# Mutating a minibinder against a plant autophagy-related protein

The binder covered a patch of the target where exposed strands lie between helices, a largely hydrophobic surface edged with charged side chains, most of them basic. The target was an autophagy-related protein from Pentapetalae, and the binder was a helical minibinder of 92 residues. All structures and effects described here were predicted rather than measured, so real binding may differ.

Target sequence: MGKIPSFKDEFTFDQRLEESRDILAKYPNRVPVIVERYSKADLPEMEKKKYLVPRDMSVGQFIHILSLRLRLSPGKALFVFVKNTLPQTATLMDSLYESFKEDDGFLYMCYSSEKTFGCATNQITQV

Starting binder sequence: LKEAVEFAIDRIEKELKGVENEDLRKVVEDLLKDVSEASEEELEDVVEKYFEIIEEKAKKYPSDEDWVYAMVIWELLALLHELAEAIEAANQ

The predicted pose of the binder on its target:
């Protein structure tokens, strides 16, 4: 299989909306997050895309969990994006979710080994 | 070290409130008890014990069909890693 479908490719909007509504009702202190690989280079692709993240977890804590799941060496850089933005690591996942959740009720994040500035259509704007 | 243990206890207590899987809930309860009761001398053995238990569960459940189960597994591994680092720092 040469293609790995994205979460939005696998599920319709209505399926995603129903799932996010159900999971938020059952777990009000967590937020549903989809994490996918941004780049084909240097980092493994994770089979697990769906994360139910505590609202009071910081972005930095969540990145740490992702780095452990990816089995990254200490010091290996991991950059996690929301809509071409690198969120501050001290930001709580609650705040990130409420600011960037999509209409289907999910927060979408992607990861890369590189902080890329000035690249084409998916670029992170550095502040 | 003492601050890292207190932080870990708080995180474990929060996890316990959200865990519905009975097998995982027992592990979280036992971890909370053992970390809370451990002396500084015992803490390294507790961390090693629960690393083994939690890693074994992660291998048996590679699927993320149970969102909470999967997330709790990785939260606990991250917590144990942080405790291990704190123990090493205290021994330096």
């Amino acid at each position: 299989m040469g293609k790995i479908p994205s979460f939005k490719d696998e599920f319709t909007f209505d399926q995603r909306l129903e799932e996010s509504r159900d999971i938020l009702a059952k777990y009000p202190n967590r937020v549903p997050v989809i994490v996918e690989r941004y780049s084909k280079a240097d980092l493994p692709e994770m089979e697990k895309k769906k994360y139910l993240v505590p609202r009071d977890m910081s972005v930095g804590q969540f990145i740490h969990i992702l780095s452990l799941r990816l089995r990254l060496s200490p010091g290996k850089a991991l950059f996690v994006f929301v809509k071409n933005t690198l969120p501050q690591t001290a930001t709580l996942m609650d705040s990130l979710y409420e600011s960037f959740k999509e209409d289907d009720g999910f927060l979408y994040m992607c990861y890369s080994s590189e902080k890329t500035f000035g690249c084409a259509t998916n670029q992170i704007t550095q502040v | 070290l003492k601050e890292a243990v207190e932080f870990a206890i708080d995180r474990i207590e929060k996890e316990l409130k959200g865990v519905e899987n009975e097998d995982l809930r027992k592990v979280v309860e036992d971890l909370l008890k053992d970390v809370s009761e451990a002396s500084e001398e015992e803490l390294e053995d507790v961390v090693e014990k629960y690393f083994e238990i939690i890693e074994e569960k992660a291998k048996k459940y590679p699927s993320d069909e149970d969102w909470v189960y999967a997330m709790v597994i990785w939260e606990l591994l991250a917590l144990l890693h942080e405790l291990a680092e704190a123990i090493e720092a205290a021994n330096q």

Most starting contacts came from the binder's helix 4, while helix 1 and the loops added salt bridges. Each variant was made from the baseline, the best design up to that point, and compared with it.

## Helix 4 along the target's strands and helices

V68F ranked far worse than the starting design. In helix 4, V68 had rested against target Y27, but with phenylalanine the binder could not be placed reliably, leaving no contacts to explain the result. The mutation was dropped.

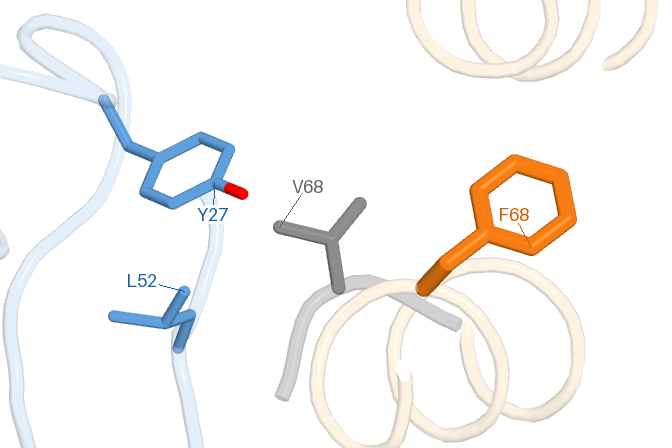
V68F near target Y27 and L52, with the old side chain in gray, the new one in orange and target residues in blue. In every panel, a dashed line is a polar contact in that particular model; a bond that most other predictions lack is treated as absent in the text.

With W74D, the modelled interface improved. The helix 4 tryptophan had covered target I65, L68 and R69, whereas aspartate still touched I65 and formed a salt bridge with R69. Pairing a charge with this arginine probably suited the site better than covering it with a large ring. Elsewhere, binder V19 reached target Y27, and salt bridges from binder K14 to target D56 and from binder D64 to target K48 were lost. This variant became the baseline.

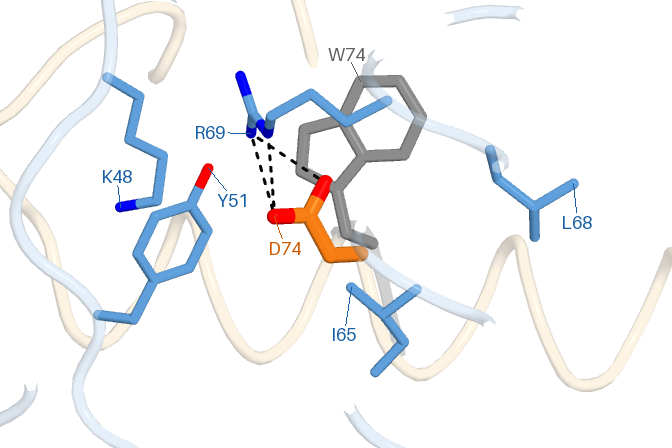
W74D with target K48, Y51, I65, L68 and R69.

Y69W left the ranking about the same. Binder Y69, in helix 4, had only grazed target Y27, and tryptophan found no lasting contact, so the larger ring apparently had little to act on. Tyrosine was retained.

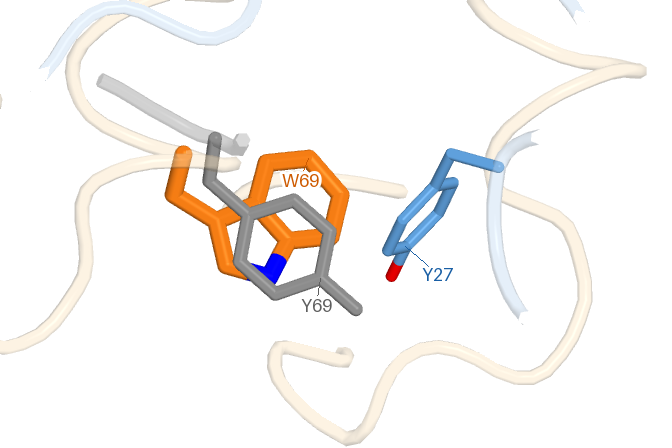
Y69W with target Y27.

W67Q made the modelled interaction much weaker. The helix 4 tryptophan had nestled among target I23, P32, K50, Y51, L52 and F106, of which glutamine reached only K50 and L52. The binder shifted, bringing its M71 against target P54, while its V19 left target Y27 and its D64 lost hydrogen bonds to the backbone of target K49 and K50. In this baseline, the indole seemed to hold the pose by filling a mostly nonpolar pocket, and it was kept.

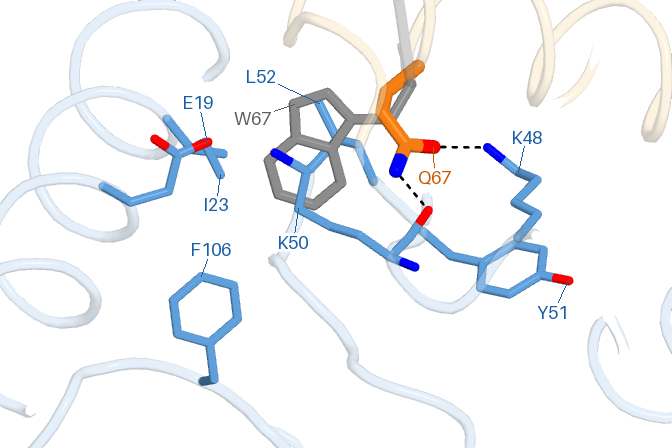
W67Q among target E19, I23, K48, K50, Y51, L52 and F106.

The M71F variant ranked worse and was set aside. From helix 4, methionine had fitted against target Y51, L52, V53, M57 and F62. Phenylalanine kept those neighbours and added P54 and I65, but binder D64 lost its hydrogen bonds to the target backbone and binder V19 left target Y27. The rigid ring may have gained local packing at the expense of the fit nearby.

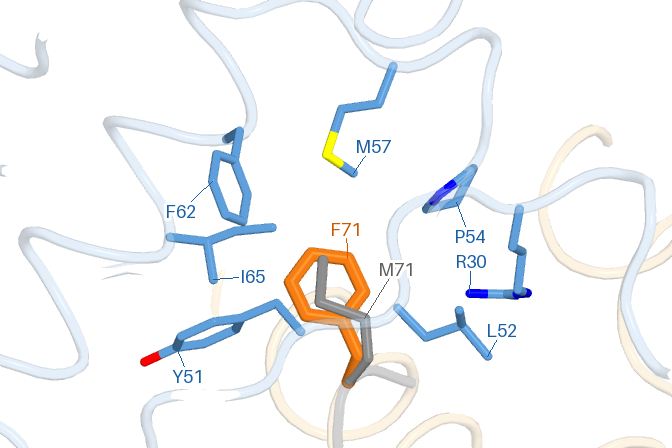
M71F among target R30, Y51, L52, P54, M57, F62 and I65.

V68F, now made on the baseline carrying W74D, strengthened the modelled interaction. Valine had touched target Y27 and L52 here, and phenylalanine extended that contact to R30. An aromatic face can lie against arginine as well as nonpolar groups, which plausibly helped. Only W74D distinguished this variant from the earlier V68F, so the effect depended on the surrounding sequence. F68 joined the baseline.

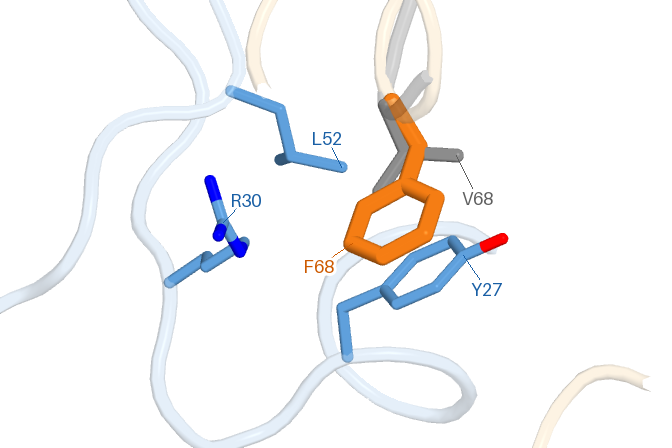
V68F with target Y27, R30 and L52.

## The flanks of helix 4 and the preceding loop

After H81V, the modelled interface deteriorated. Histidine and valine both lay against target L68 from this site farther along helix 4, so the contacts did not explain the difference. Valine's low helix propensity was one possible cause. H81 stayed.

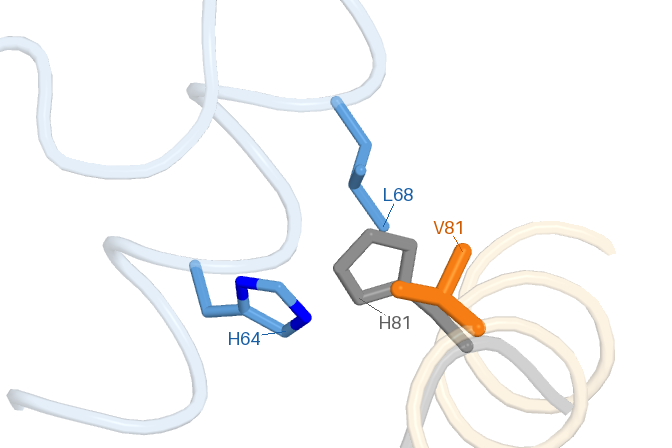
H81V with target H64 and L68.

D64N+F68L+E75D ranked far worse, and no dependable pose emerged. In the baseline, the binder's loop residue D64 had hydrogen-bonded to the backbone of target K49 and K50, and binder F68 had covered target Y27, R30 and L52. Binder E75, in helix 4, had paired with target R30 and touched P54 and M57. The variant removed a charge, removed a ring and shortened an acidic side chain all at once, so no single mutation could be blamed. None was kept.

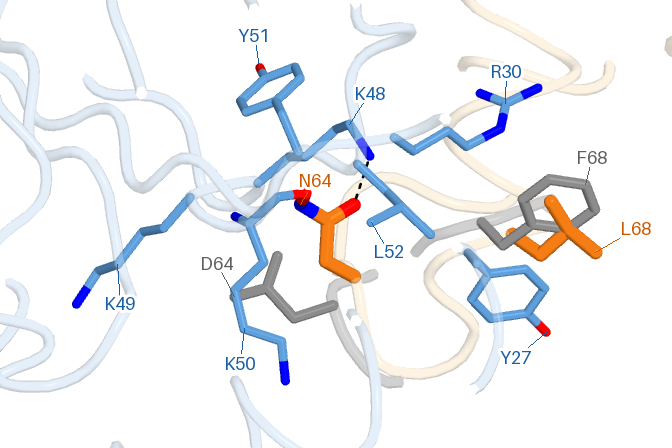
D64N+F68L with target Y27, R30 and the stretch from K48 to L52.

E82I made no appreciable difference to the modelled interaction. Glutamate had no stable partner at this helix 4 position, while isoleucine leaned on target H64. That peripheral contact seemed too modest to matter alone, and the baseline stood.

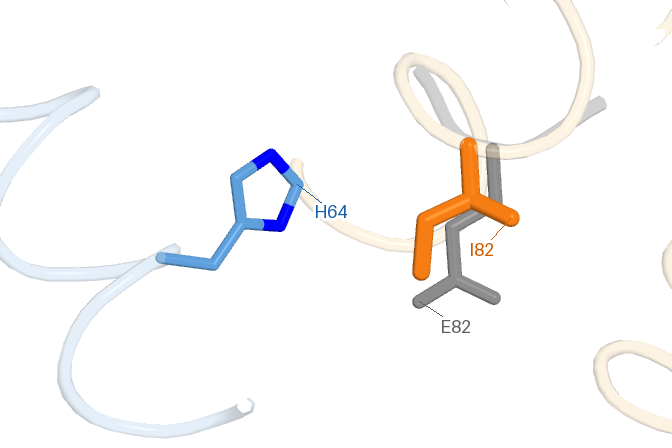
E82I with target H64.

## Helix 1 and the target-facing side of helix 4

G18E ranked about level with the baseline and was not adopted. Glycine in helix 1 had made no persistent contact, whereas glutamate lay along target R30 and formed a salt bridge with it. Binder E15 and E75 already paired with that arginine, which may have limited the value of another acid.

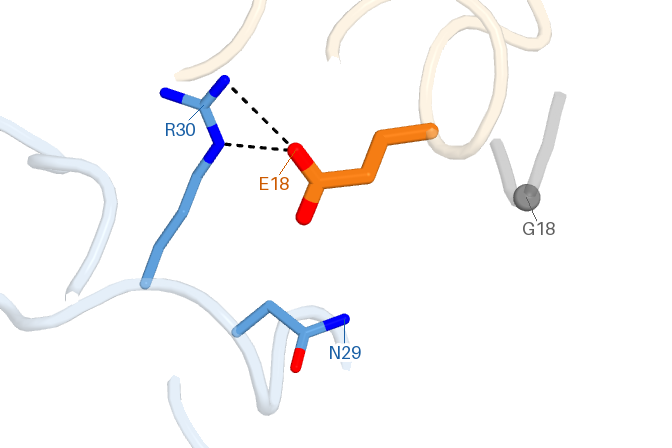
G18E near target N29 and R30, with the old binder laid onto the new pose.

M71Y caused the modelled interface to deteriorate sharply. Tyrosine touched only target L52 and P54, giving up methionine's contacts with Y51, V53, M57 and F62. Taken with M71F, this suggested that the pocket preferred a flexible chain to a ring, and that a hydroxyl was harder still to bury. Methionine remained.

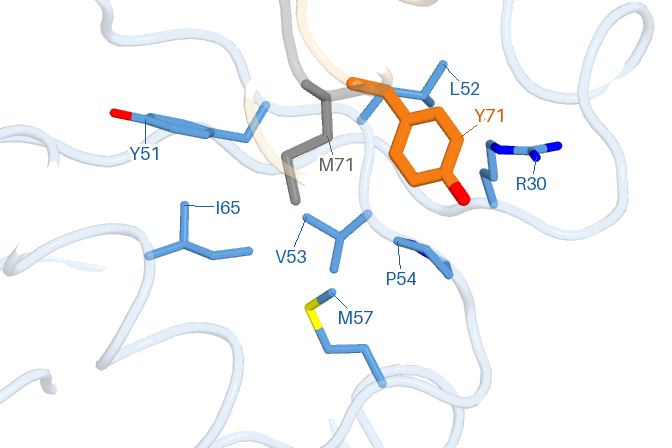
M71Y with target R30, Y51, L52, V53, P54, M57 and I65.

With E15I, the ranking hardly moved. The helix 1 glutamate had lain against target R30 in a salt bridge, and isoleucine made no steady contact. Elsewhere, binder E82 gained a hydrogen bond to target H64. The bridge appeared dispensable, perhaps because binder E75 also served that arginine. The baseline kept E15.

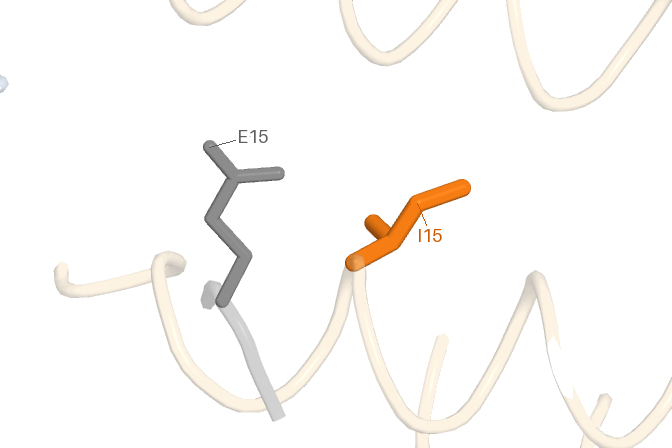
E15I with the old binder laid onto the new pose and no target residue near enough to draw.

L77N left the modelled interface essentially as good as before. Leucine had no regular partner at this helix 4 position, and asparagine merely brushed target L68, consistent with a site at the margin of the interface. The baseline did not change.

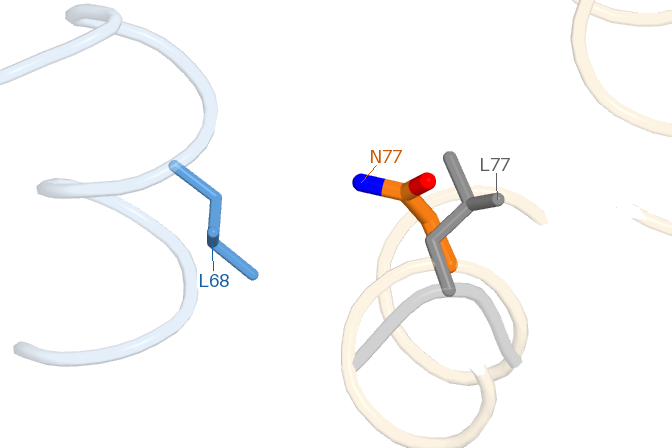
L77N with target L68.

G18E+L77N+E82I made the modelled interaction stronger. None of the replaced residues had held a steady contact. Now binder E18 lay against target R30 in a salt bridge, binder N77 skimmed target L68 and binder I82 met target H64, while binder F7 also came against target Q61. Each mutation had been neutral alone, so small contributions on different edges may have added up. All three were carried into the baseline.

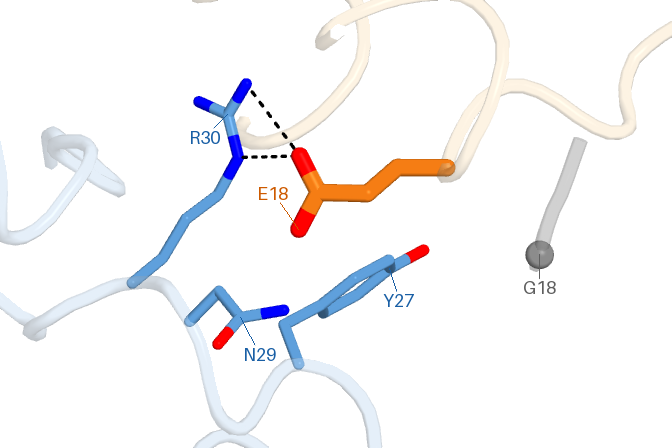
G18E near target Y27, N29 and R30, with the old binder superimposed on the new pose.

## The hydrophobic pockets and their polar rim

K49Y+D64E+M71N ranked worse and was discarded. Binder position 49, in helix 3, had no stable target contact with either side chain. Binder E64 lost the aspartate's packing against target K48 and K50, along with its hydrogen bonds to the target backbone. Binder N71 still touched target Y51 and L52 and hydrogen-bonded to the L52 backbone, but no longer reached V53, M57 or F62. The detached loop residue, the emptier pocket or both could have been responsible.

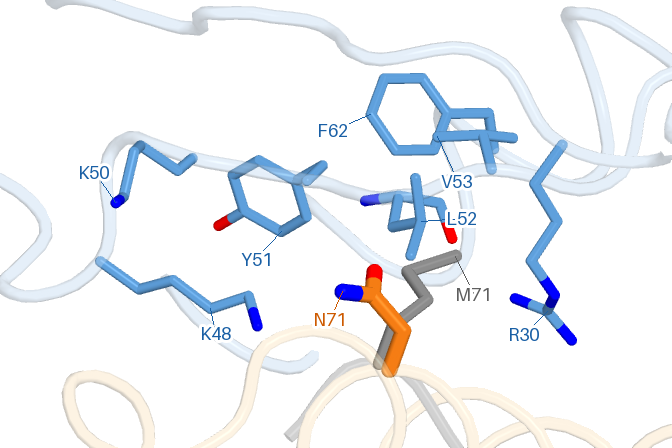
M71N with target R30, K48, K50, Y51, L52, V53 and F62.

F7Q had little effect on the modelled interaction. Glutamine in helix 1 gave up phenylalanine's contact with target Q61. Binder K14 and E18 also lost their salt bridges to target D56 and R30, respectively, while binder E15 settled against R30. These rim contacts seemed able to rearrange at little cost. F7 was retained.

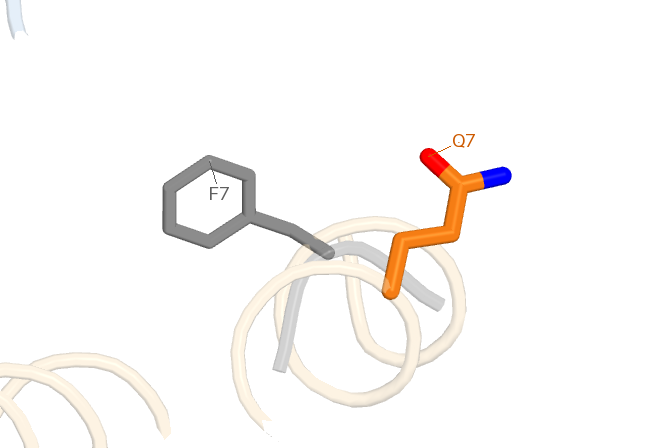
F7Q with the old binder overlaid on the new pose and no target residue close enough to show.

Under F7M+K14R+D74V, the modelled interaction became far weaker. In helix 1, M7 lost the contact with target Q61 and R14 lost the salt bridge to target D56. Binder V74 touched target K48 and R69, but left I65 and could not pair with the arginine's charge. Binder D64 lost its hydrogen bonds to the target backbone, binder E18 stopped leaning on target R30, and binder W67 gained packing and a hydrogen bond with target E19. Losing the acid at position 74 was a plausible cause, given W74D, but it was not isolated. The baseline stood.

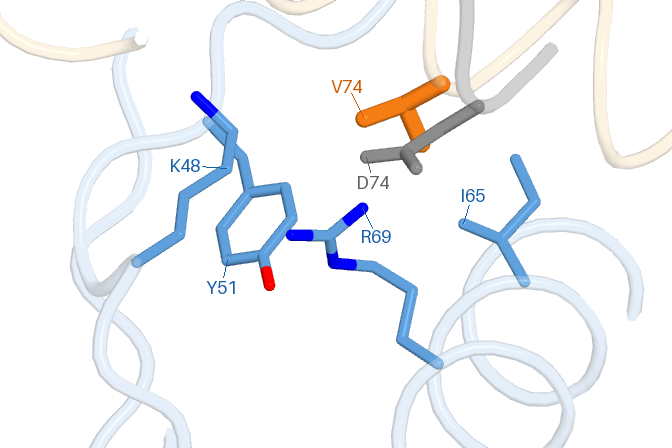
D74V with target K48, Y51, I65 and R69.

W67Q, repeated on the current baseline, ranked about the same. Glutamine again kept only target K50 and L52 from the tryptophan's pocket, this time with a hydrogen bond to K50. Binder D64 lost its packing on target K50 and its hydrogen bonds to the target backbone. The new bond, or the mutations adopted since the earlier W67Q, may have made the indole less necessary. W67 stayed in place.

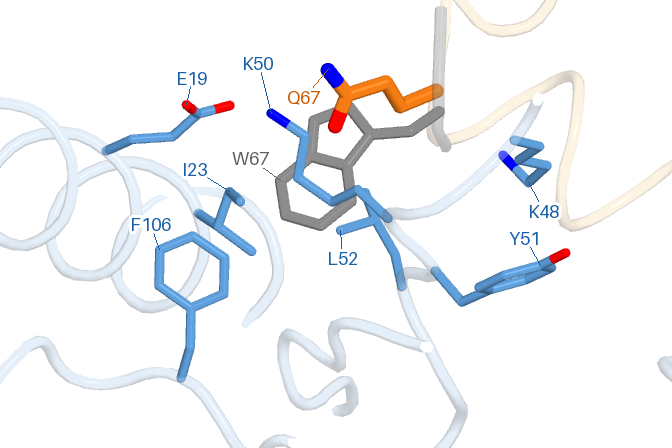
W67Q with target E19, I23, K48, K50, Y51, L52 and F106.

## The whole interface

The best design carried G18E+V68F+W74D+L77N+E82I. It ranked far better than the start, and its interface was predicted with confidence.

Final binder sequence: LKEAVEFAIDRIEKELKEVENEDLRKVVEDLLKDVSEASEEELEDVVEKYFEIIEEKAKKYPSDEDWFYAMVIDELNALLHILAEAIEAANQ

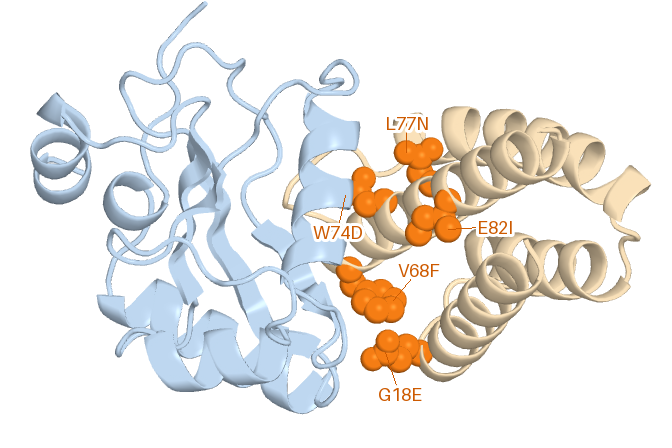
The final complex, with the target in pale blue, the binder in pale orange and side chains that differ from the start as orange spheres.

The predictions favored a binder that laid hydrophobic side chains from helix 4 along the target's strands. Binder position 71 did best with flexible, nonpolar methionine against target Y51, L52, V53, M57 and F62. Tryptophan at binder position 67 filled the pocket around target I23, P32 and F106, although glutamine was tolerated in the final background. Phenylalanine at binder position 68 was favored over valine against target Y27, R30 and L52, but only once binder D74 was present.

Around that core, the predictions favored acids facing the target's basic rim, most clearly binder D74 opposite target R69. The best design also kept its D64 against the backbone of target K49 and K50 and its E75 beside target R30, though neither was mutated alone. Histidine was preferred to valine at binder position 81. Binder E18, N77 and I82 helped as a group, while single mutations at binder positions 7, 15 and 69 mattered little. The changes to avoid were aromatic rings at binder position 71 and, less certainly because they came in combinations, a short polar residue there, replacement of D64, or loss of the negative charge at position 74.